Substitutions in a nanobody against a MoaD family protein from Caldisericota

Target sequence: MAHVKIKMYATIREKFKEGEVEIDAETVIDAIKKMVEKYPILRDEVLNENGSLKNDYIYLLNGRNVEFLEKGNTPLKDGDKISIFPPVAGG

Starting nanobody, numbered sequentially along the chain: QVQLQESGGGLVQAGGSLRLSCAASGSSYRIYIMGWYRQAPGKQRELLASIDYFGDTDYADSVKDRFTISRDNAKNTVYLQINSLKPEDTAVYYCNSFAIRSKTDHGYYWGQGTQVTVSS

This is the structural model for those sequences.
């Protein structure tokens, strides 16, 4: 288990003004799922309905896109920071 | 791509202040986060402050009492007010931004830096 911070941007923060949470988790997807369990309003904002990462979203681990790592299975370390960005409109 | 242009650096006496500015431009990009870093000779570049487009700020402990970051979203411009300057604040100050055009075209963009020199 790692103690990590999740920061959320753009339209996610319109629904969740706090914009960040601290979570203990083992992997990127584990952290996001635990955050959604704690704050159910976030479920459709940060995950697909089936609980997977959204393909059109950008999920960063310490500034590096998890698509270039192990995606949702990317392991976490204490002090890691996850950032979640929804797609850019019009794009 | 995003272009960043810093200004406001220069020579200042210890105890003085400067206001740094950084304007970001880049059609089709959305600028989510802007920040200020500095790098003194022989040292690693360090984050000083960041601000997102909602105005939420984060500061390094070493500077939170003396530095203030602010942002004008309409101009995509970030400012750093640096007060009570000390000789150890001498460094090149860099603006950076995290910007997104698409899922496959996003990242961190850096300015060229502006020199701040604090004399005693």
């Amino acid at each position: 288990m790692a103690h990590v911070k999740i920061k959320m941007y753009a339209t996610i923060r319109e629904k969740f003004k706090e914009g960040e949470v601290e979570i203990d988790a083992e992997t990127v997807i584990d952290a996001i799922k635990k955050m959604v369990e704690k704050y159910p309003i976030l479920r459709d904002e940060v995950l697909n309905e089936n609980g997977s990462l959204k393909n059109d979203y950008i999920y960063l681990l310490n500034g590096r896109n998890v698509e270039f790592l192990e995606k949702g299975n990317t392991p976490l370390k204490d002090g890691d920071k996850i950032s979640i960005f929804p797609p850019v409109a019009g794009g | 791509q995003v272009q960043l242009q810093e200004s406001g650096g220069g020579l200042v006496q210890a105890g003085g202040s400067l206001r740094l500015s950084c304007a970001a431009s880049g059609s089709s990009y959305r600028i989510y986060i802007m920040g200020w870093y500095r790098q003194a000779p022989g040292k690693q570049r360090e984050l000083l402050a960041s601000i997102d487009y909602f105005g939420d700020t984060d500061y390094a402990d070493s500077v939170k009492d003396r530095f203030t970051i602010s942002r004008d979203n309409a101009k995509n411009t970030v400012y750093l007010q640096i007060n009570s300057l000390k000789p150890e604040d001498t460094a090149v100050y860099y603006c950076n931004s995290f910007a997104i055009r698409s899922k496959t075209d996003h990242g961190y963009y850096w300015g060229q830096g502006t020199q701040v020199t604090v004399s005693s």

The structures and outcomes described here were all computed, and no binding was measured.

1. The first mutant, I100R, replaced Ile100 in the binder's CDR3, which had no assignable contacts because the starting design could not be placed reliably on the target. With this substitution, the binder was predicted to grip more loosely. Its placement stayed uncertain, leaving no structural explanation.

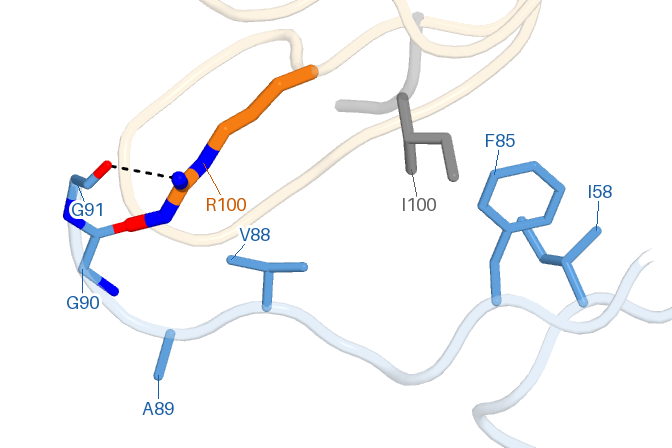
I100R near target Ile58, Phe85 and Val88, with the old side chain gray, the new one orange and target residues blue. Dashes in these pictures mark polar contacts in a single prediction; the text goes by what most predictions agree on, which may be fewer bonds.

2. Y108F removed the hydroxyl from CDR3 Tyr108, whose partners were likewise unknown. It yielded a predicted binder equivalent to the running best, still the starting design. No dependable pose emerged.

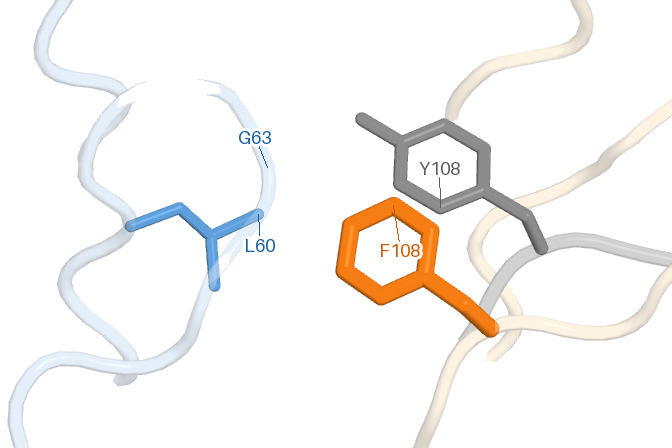
Y108F beside target Leu60 and Gly63.

3. F98E put an acid in place of Phe98, another CDR3 residue without defined contacts. It produced looser computed binding. The complex remained unresolved, so a need for hydrophobic bulk here was only a guess.

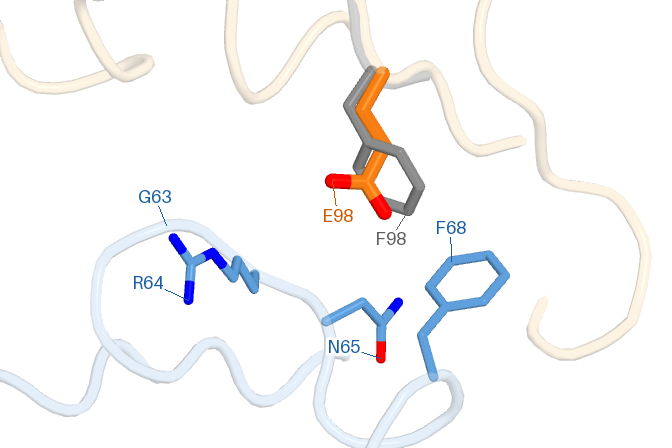
F98E near target Gly63, Arg64, Asn65 and Phe68, with the old binder laid onto the new pose.

4. Y32F took the hydroxyl off Tyr32 in CDR1, which had no established partner. Predicted binding was essentially unchanged, and the substitution was not kept. The mutant did adopt a credible pose, however, with Phe32 against target Tyr9, Ala10 and Phe85, a patch chemically suited to a nonpolar ring.

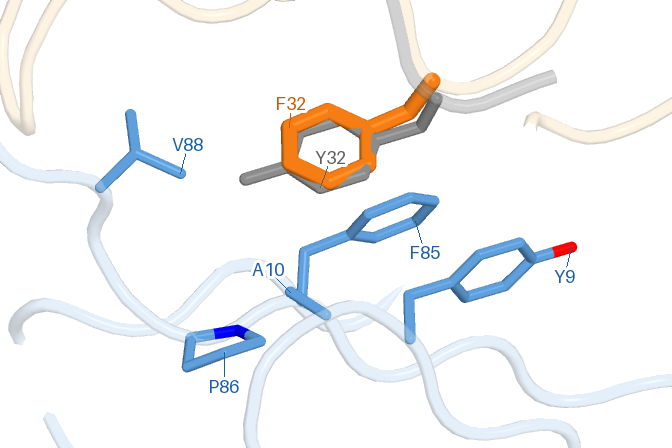
Y32F with target Tyr9, Ala10, Phe85 and Val88.

5. D52N neutralized Asp52 in CDR2 of the still unplaced starting design. Against the running best, it was predicted to leave a poorer binder. There was no reliable pose to interpret, but since the amide nearly preserves the shape, the charge may have mattered.

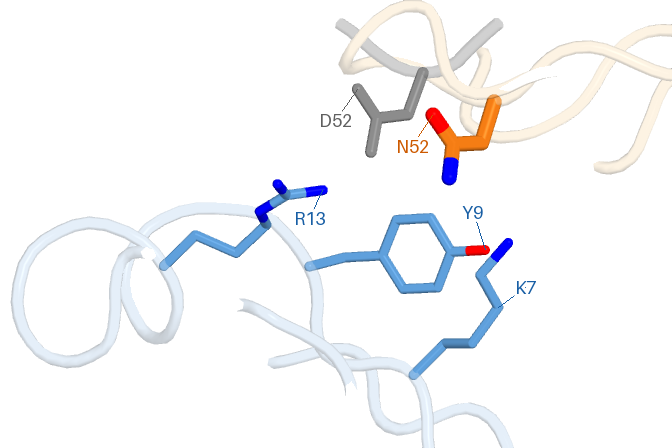
D52N near target Lys7, Tyr9 and Arg13.

6. D52S exchanged the same aspartate, its contacts still unknown, for a small hydroxyl side chain. The modelled grip loosened, and the pose stayed undefined. Two neutral polar replacements had now cost something, consistent with a preference for the carboxylate.

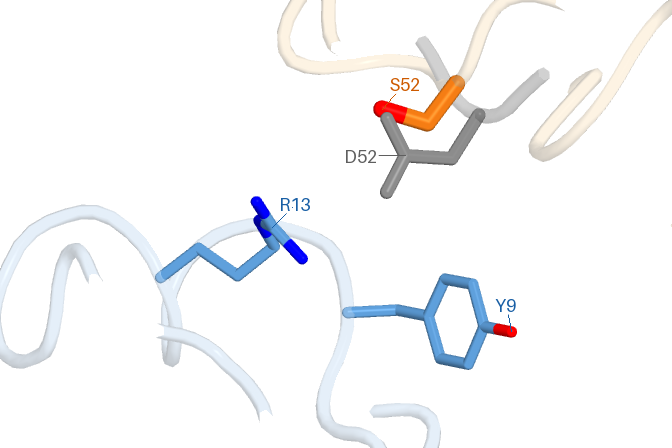
D52S near target Tyr9 and Arg13.

7. D58E/Y108W lengthened a CDR2 acid and enlarged a CDR3 ring, neither with known contacts. The pair yielded a tighter predicted binder and became the running best. In the now well-defined complex, Glu58 formed a salt bridge with target Lys81, while Trp108 lay against target Gly63 and hydrogen-bonded to its backbone. Extra reach probably suited the acid, and glycine leaves backbone accessible to a broad ring, but the two contributions could not be separated.

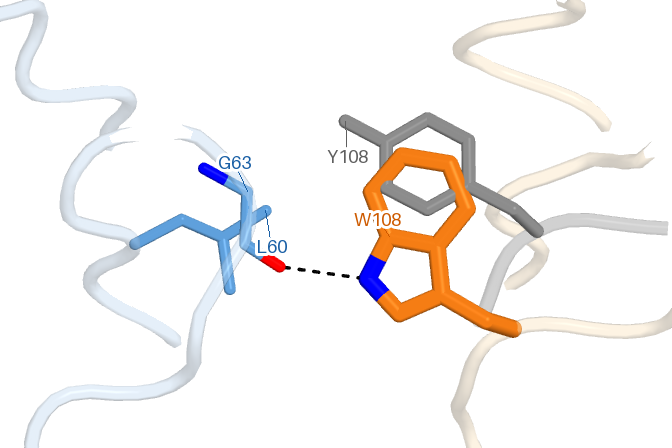
Y108W beside target Leu60 and Gly63.

8. Y32I/D56Q changed binder Tyr32, which rested on target Tyr9, Ala10, Phe85 and Val88, and binder Asp56 in CDR2, which paired with target Lys7 while lying near the like-charged target Glu20. Compared with the running best, it produced far looser predicted binding. The pose was no longer trustworthy. Losing the ring, the salt bridge or both presumably outweighed any relief of repulsion.

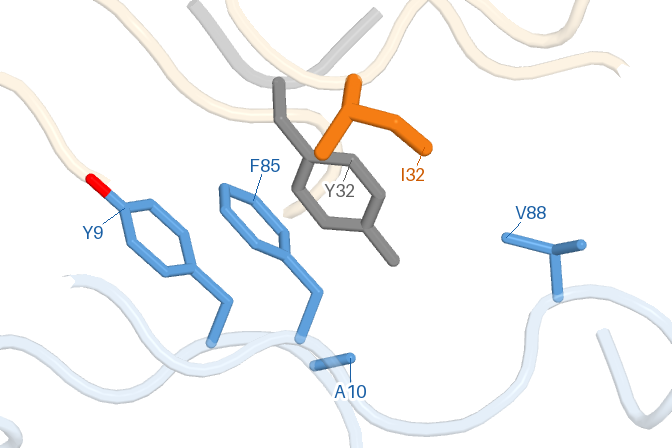
Y32I with target Tyr9, Ala10, Phe85 and Val88.

9. K103S shortened CDR3 Lys103, which leaned on the target's Asn55 and Asp56. Computed binding stayed about the same, and the lysine was retained. Ser103 still touched target Asp56, and binder Arg30 picked up a contact with target Val88. Either the long cationic chain contributed little or the new contact made up for it.

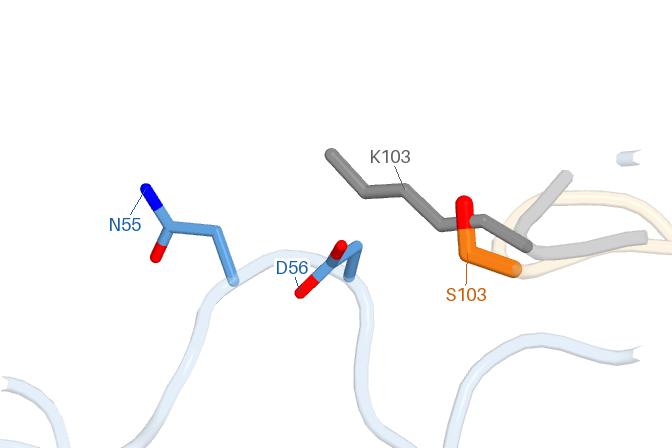
K103S beside target Asn55 and Asp56.

10. I100H introduced an imidazole where binder Ile100 sat against target Ile58, Phe85 and Val88. The result was predicted to be a poorer binder. His100 kept Ile58 and Val88 but traded Phe85 for Pro87. This greasy surface probably preferred a branched hydrocarbon to a polar side chain, which would also fit the earlier arginine result.

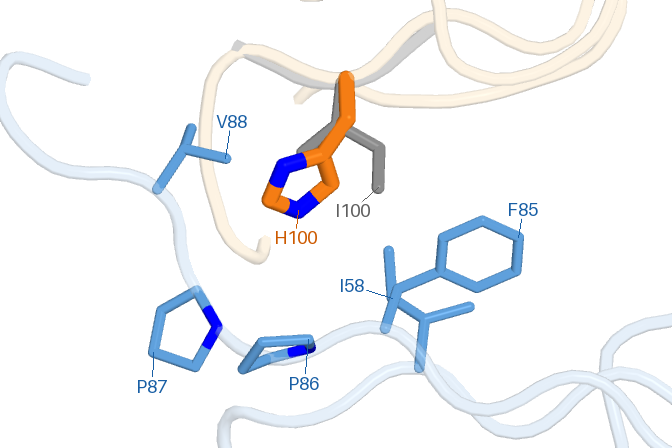
I100H among target Ile58, Phe85, Pro87 and Val88.

11. F54Y added a hydroxyl to CDR2 Phe54, whose ring lay against target Tyr9 and Arg13. The binder was then predicted to grip more tightly, and this mutant became the running best. Tyr54 preserved both contacts and added a hydrogen bond to the backbone of target Ala10. That bond, gained without sacrificing the ring, was the likely source of the improvement.

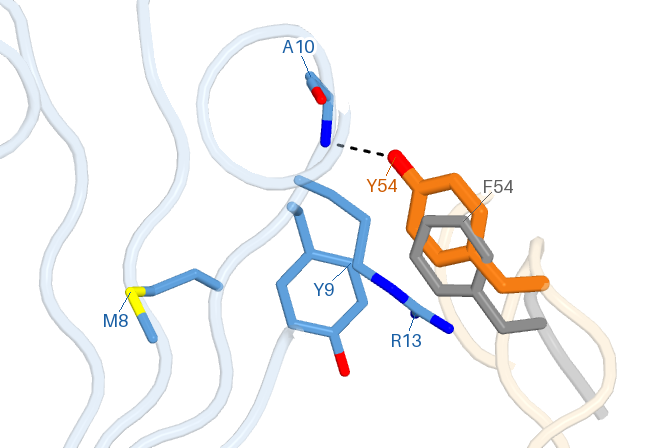
F54Y with target Tyr9, Ala10 and Arg13.

12. R30L/I33T altered two CDR1 residues: Arg30, which had no persistent target contact, and Ile33, which only grazed target Tyr9 and Phe85. It yielded a far looser predicted binder that could no longer be placed with confidence. Such sparse contacts did not explain so large a loss, though either residue might have supported the loop's shape.

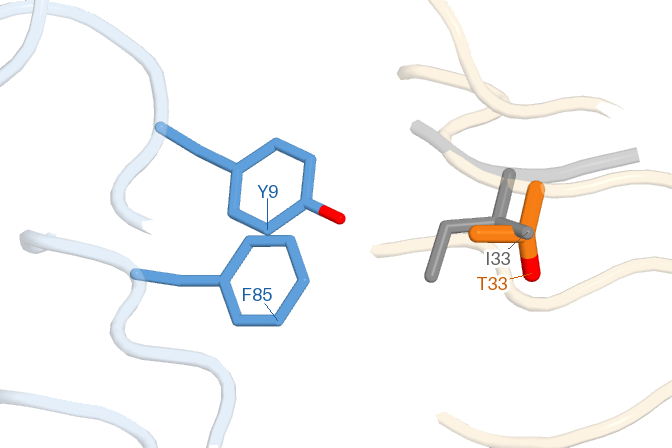
I33T near target Tyr9 and Phe85.

13. I33M/Y54D replaced the same lightly engaged Ile33 together with binder Tyr54, which contacted target Tyr9 and Arg13 and bonded to the Ala10 backbone. It produced looser modelled binding. Met33 settled against target Phe85 and Asp54 formed a salt bridge with Arg13, but position 54 lost Tyr9 and Ala10. The charge pair may have been a poor trade for the ring and hydroxyl, although the methionine could also have been responsible.

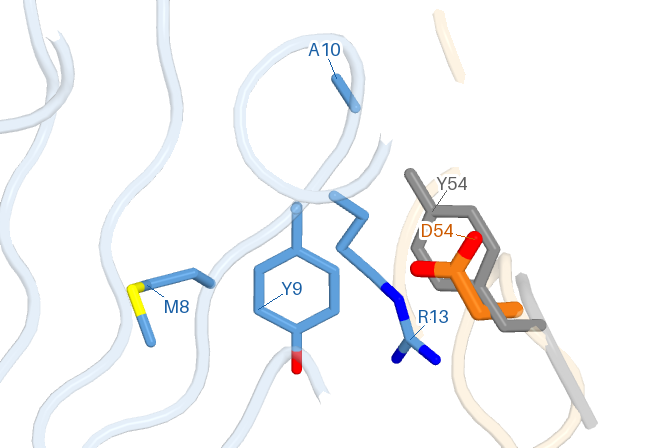
Y54D with target Tyr9, Ala10 and Arg13.

14. I100Y tried a larger ring in place of binder Ile100, still seated on target Ile58, Phe85 and Val88. Predicted binding was reduced. Tyr100 retained Ile58 and Val88 and bonded to the Val88 backbone, but it lost Phe85, and binder His106 lost its hydrogen bond to target Asn65. Like arginine and histidine, tyrosine was probably too large or polar for this spot.

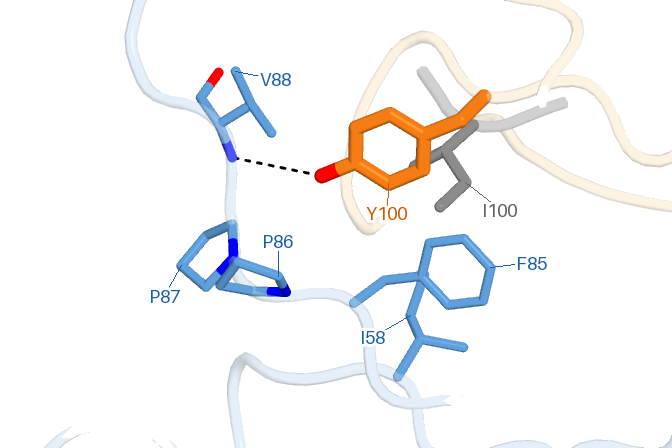
I100Y among target Ile58, Phe85, Pro87 and Val88.

15. Y53I/H106Y changed CDR2 Tyr53, which had no lasting target contact, and CDR3 His106, which touched target Ile58 and hydrogen-bonded to Asn65. The pair was predicted to give a better binder and was carried forward. Ile53 just brushed target Tyr9, and Tyr106 kept both of the histidine's interactions. Elsewhere, binder Asp52 gained a hydrogen bond to Tyr9, while binder Lys103 lost one to the target's Asn55 backbone. A better-seated CDR2 or a larger ring against Ile58 could each have explained the gain.

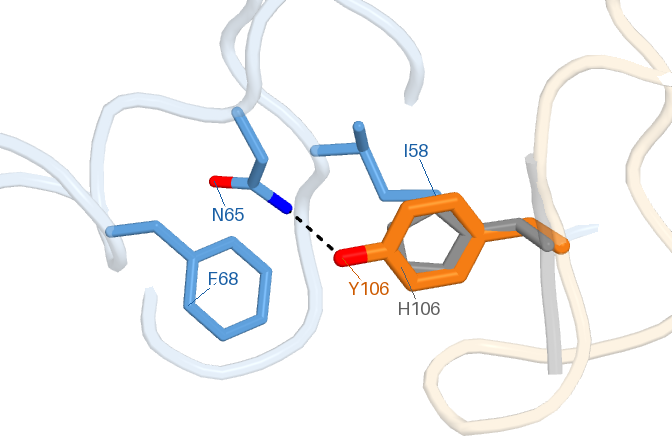
H106Y with target Ile58, Asn65 and Phe68.

16. Y32F was tried again in the current binder, where Tyr32 contacted target Tyr9 and Phe85. The predicted grip tightened, making this the running best. Phe32 held both contacts and also reached target Val88, perhaps because the ring fitted the hydrophobic patch better without its hydroxyl. The same substitution had been neutral in the starting design, so its benefit apparently depended on the surrounding interface.

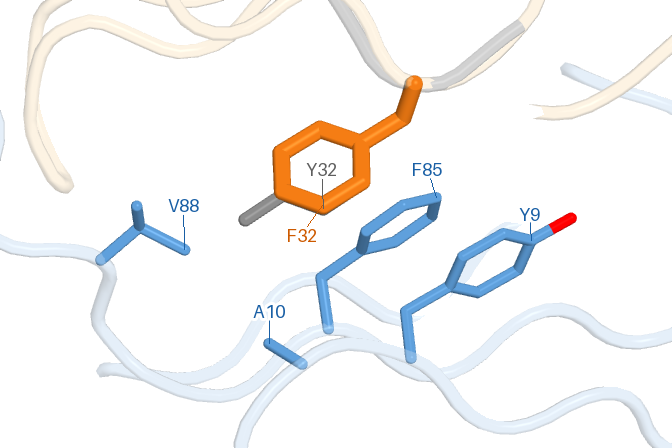
Y32F with target Tyr9, Ala10, Phe85 and Val88.

17. E58D/W108Y restored two starting residues, replacing binder Glu58, salt-bridged to target Lys81, and binder Trp108, which lay on and bonded to target Gly63. It yielded a far looser computed binder. Tyr108 maintained both interactions with Gly63, but Asp58 made no stable target contact, and binder Asp52 lost its bond to target Tyr9. This pointed toward the glutamate's reach as important, without excluding a role for the larger ring.

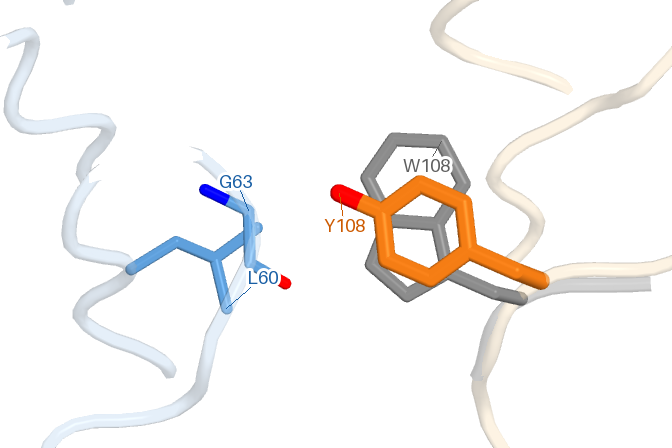
W108Y beside target Leu60 and Gly63.

18. F98L/S102R changed two CDR3 residues: Phe98, which rested against target Leu60 and Phe85, and Ser102, which had no consistent partner. It produced far looser predicted binding. Leu98 kept Phe85 but lost Leu60, and Arg102 only skimmed target Ile58. Binder Lys103 gained contact with Ile58 and a bond to the target's Asn55 backbone. Leucine may have been too small to span the patch, in keeping with the earlier loss on removing this ring, but the arginine's effect was not isolated.

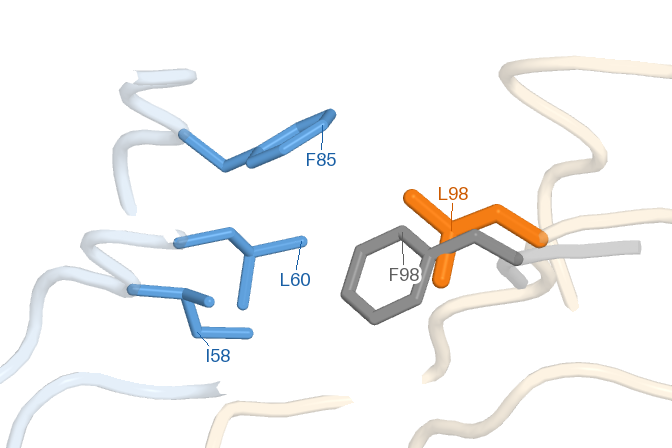
F98L with target Ile58, Leu60 and Phe85.

The best design overall was mutant 16, carrying Y32F/Y53I/F54Y/D58E/H106Y/Y108W. It had a confidently modelled interface and was predicted to bind far better than the starting nanobody.

Final sequence: QVQLQESGGGLVQAGGSLRLSCAASGSSYRIFIMGWYRQAPGKQRELLASIDIYGDTEYADSVKDRFTISRDNAKNTVYLQINSLKPEDTAVYYCNSFAIRSKTDYGWYWGQGTQVTVSS

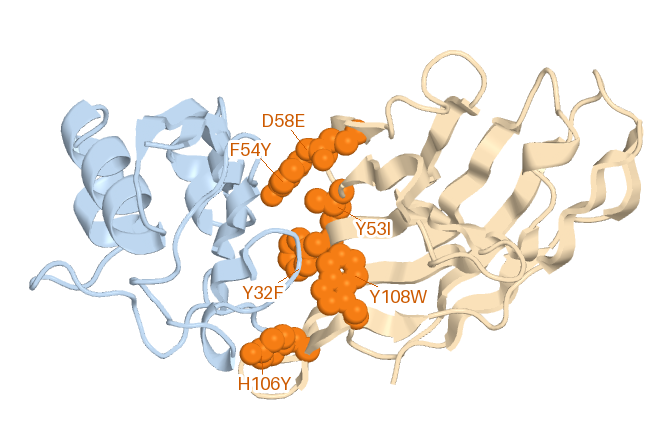
The final complex, with the target pale blue, the binder pale orange and side chains that differ from the start as orange spheres.

The predictions favored covering the target's hydrophobic surface at Tyr9, Ile58, Leu60, Phe85 and Val88 with nonpolar side chains: phenylalanines at binder positions 32 and 98 and a compact isoleucine at 100, all contacting Phe85. Around these, they favored rings that could also hydrogen-bond, with binder Tyr54 reaching the target's Ala10 backbone, Tyr106 its Asn65 and Trp108 its Gly63 backbone. Acids answered the target's lysines, binder Asp52 and Asp56 pairing with Lys7 and the longer Glu58 with Lys81. Binder position 103 tolerated serine.

The clearest things to avoid were larger or polar residues at binder position 100, an acid at 98 and neutral replacements for Asp52. Paired substitutions also argued, less directly, against giving up the rings at 32, 54 and 98, neutralizing Asp56, shrinking 58 and 108, or changing Arg30 and Ile33 together. In these models, a new hydrogen bond or salt bridge did not rescue mutants that surrendered existing hydrophobic contacts.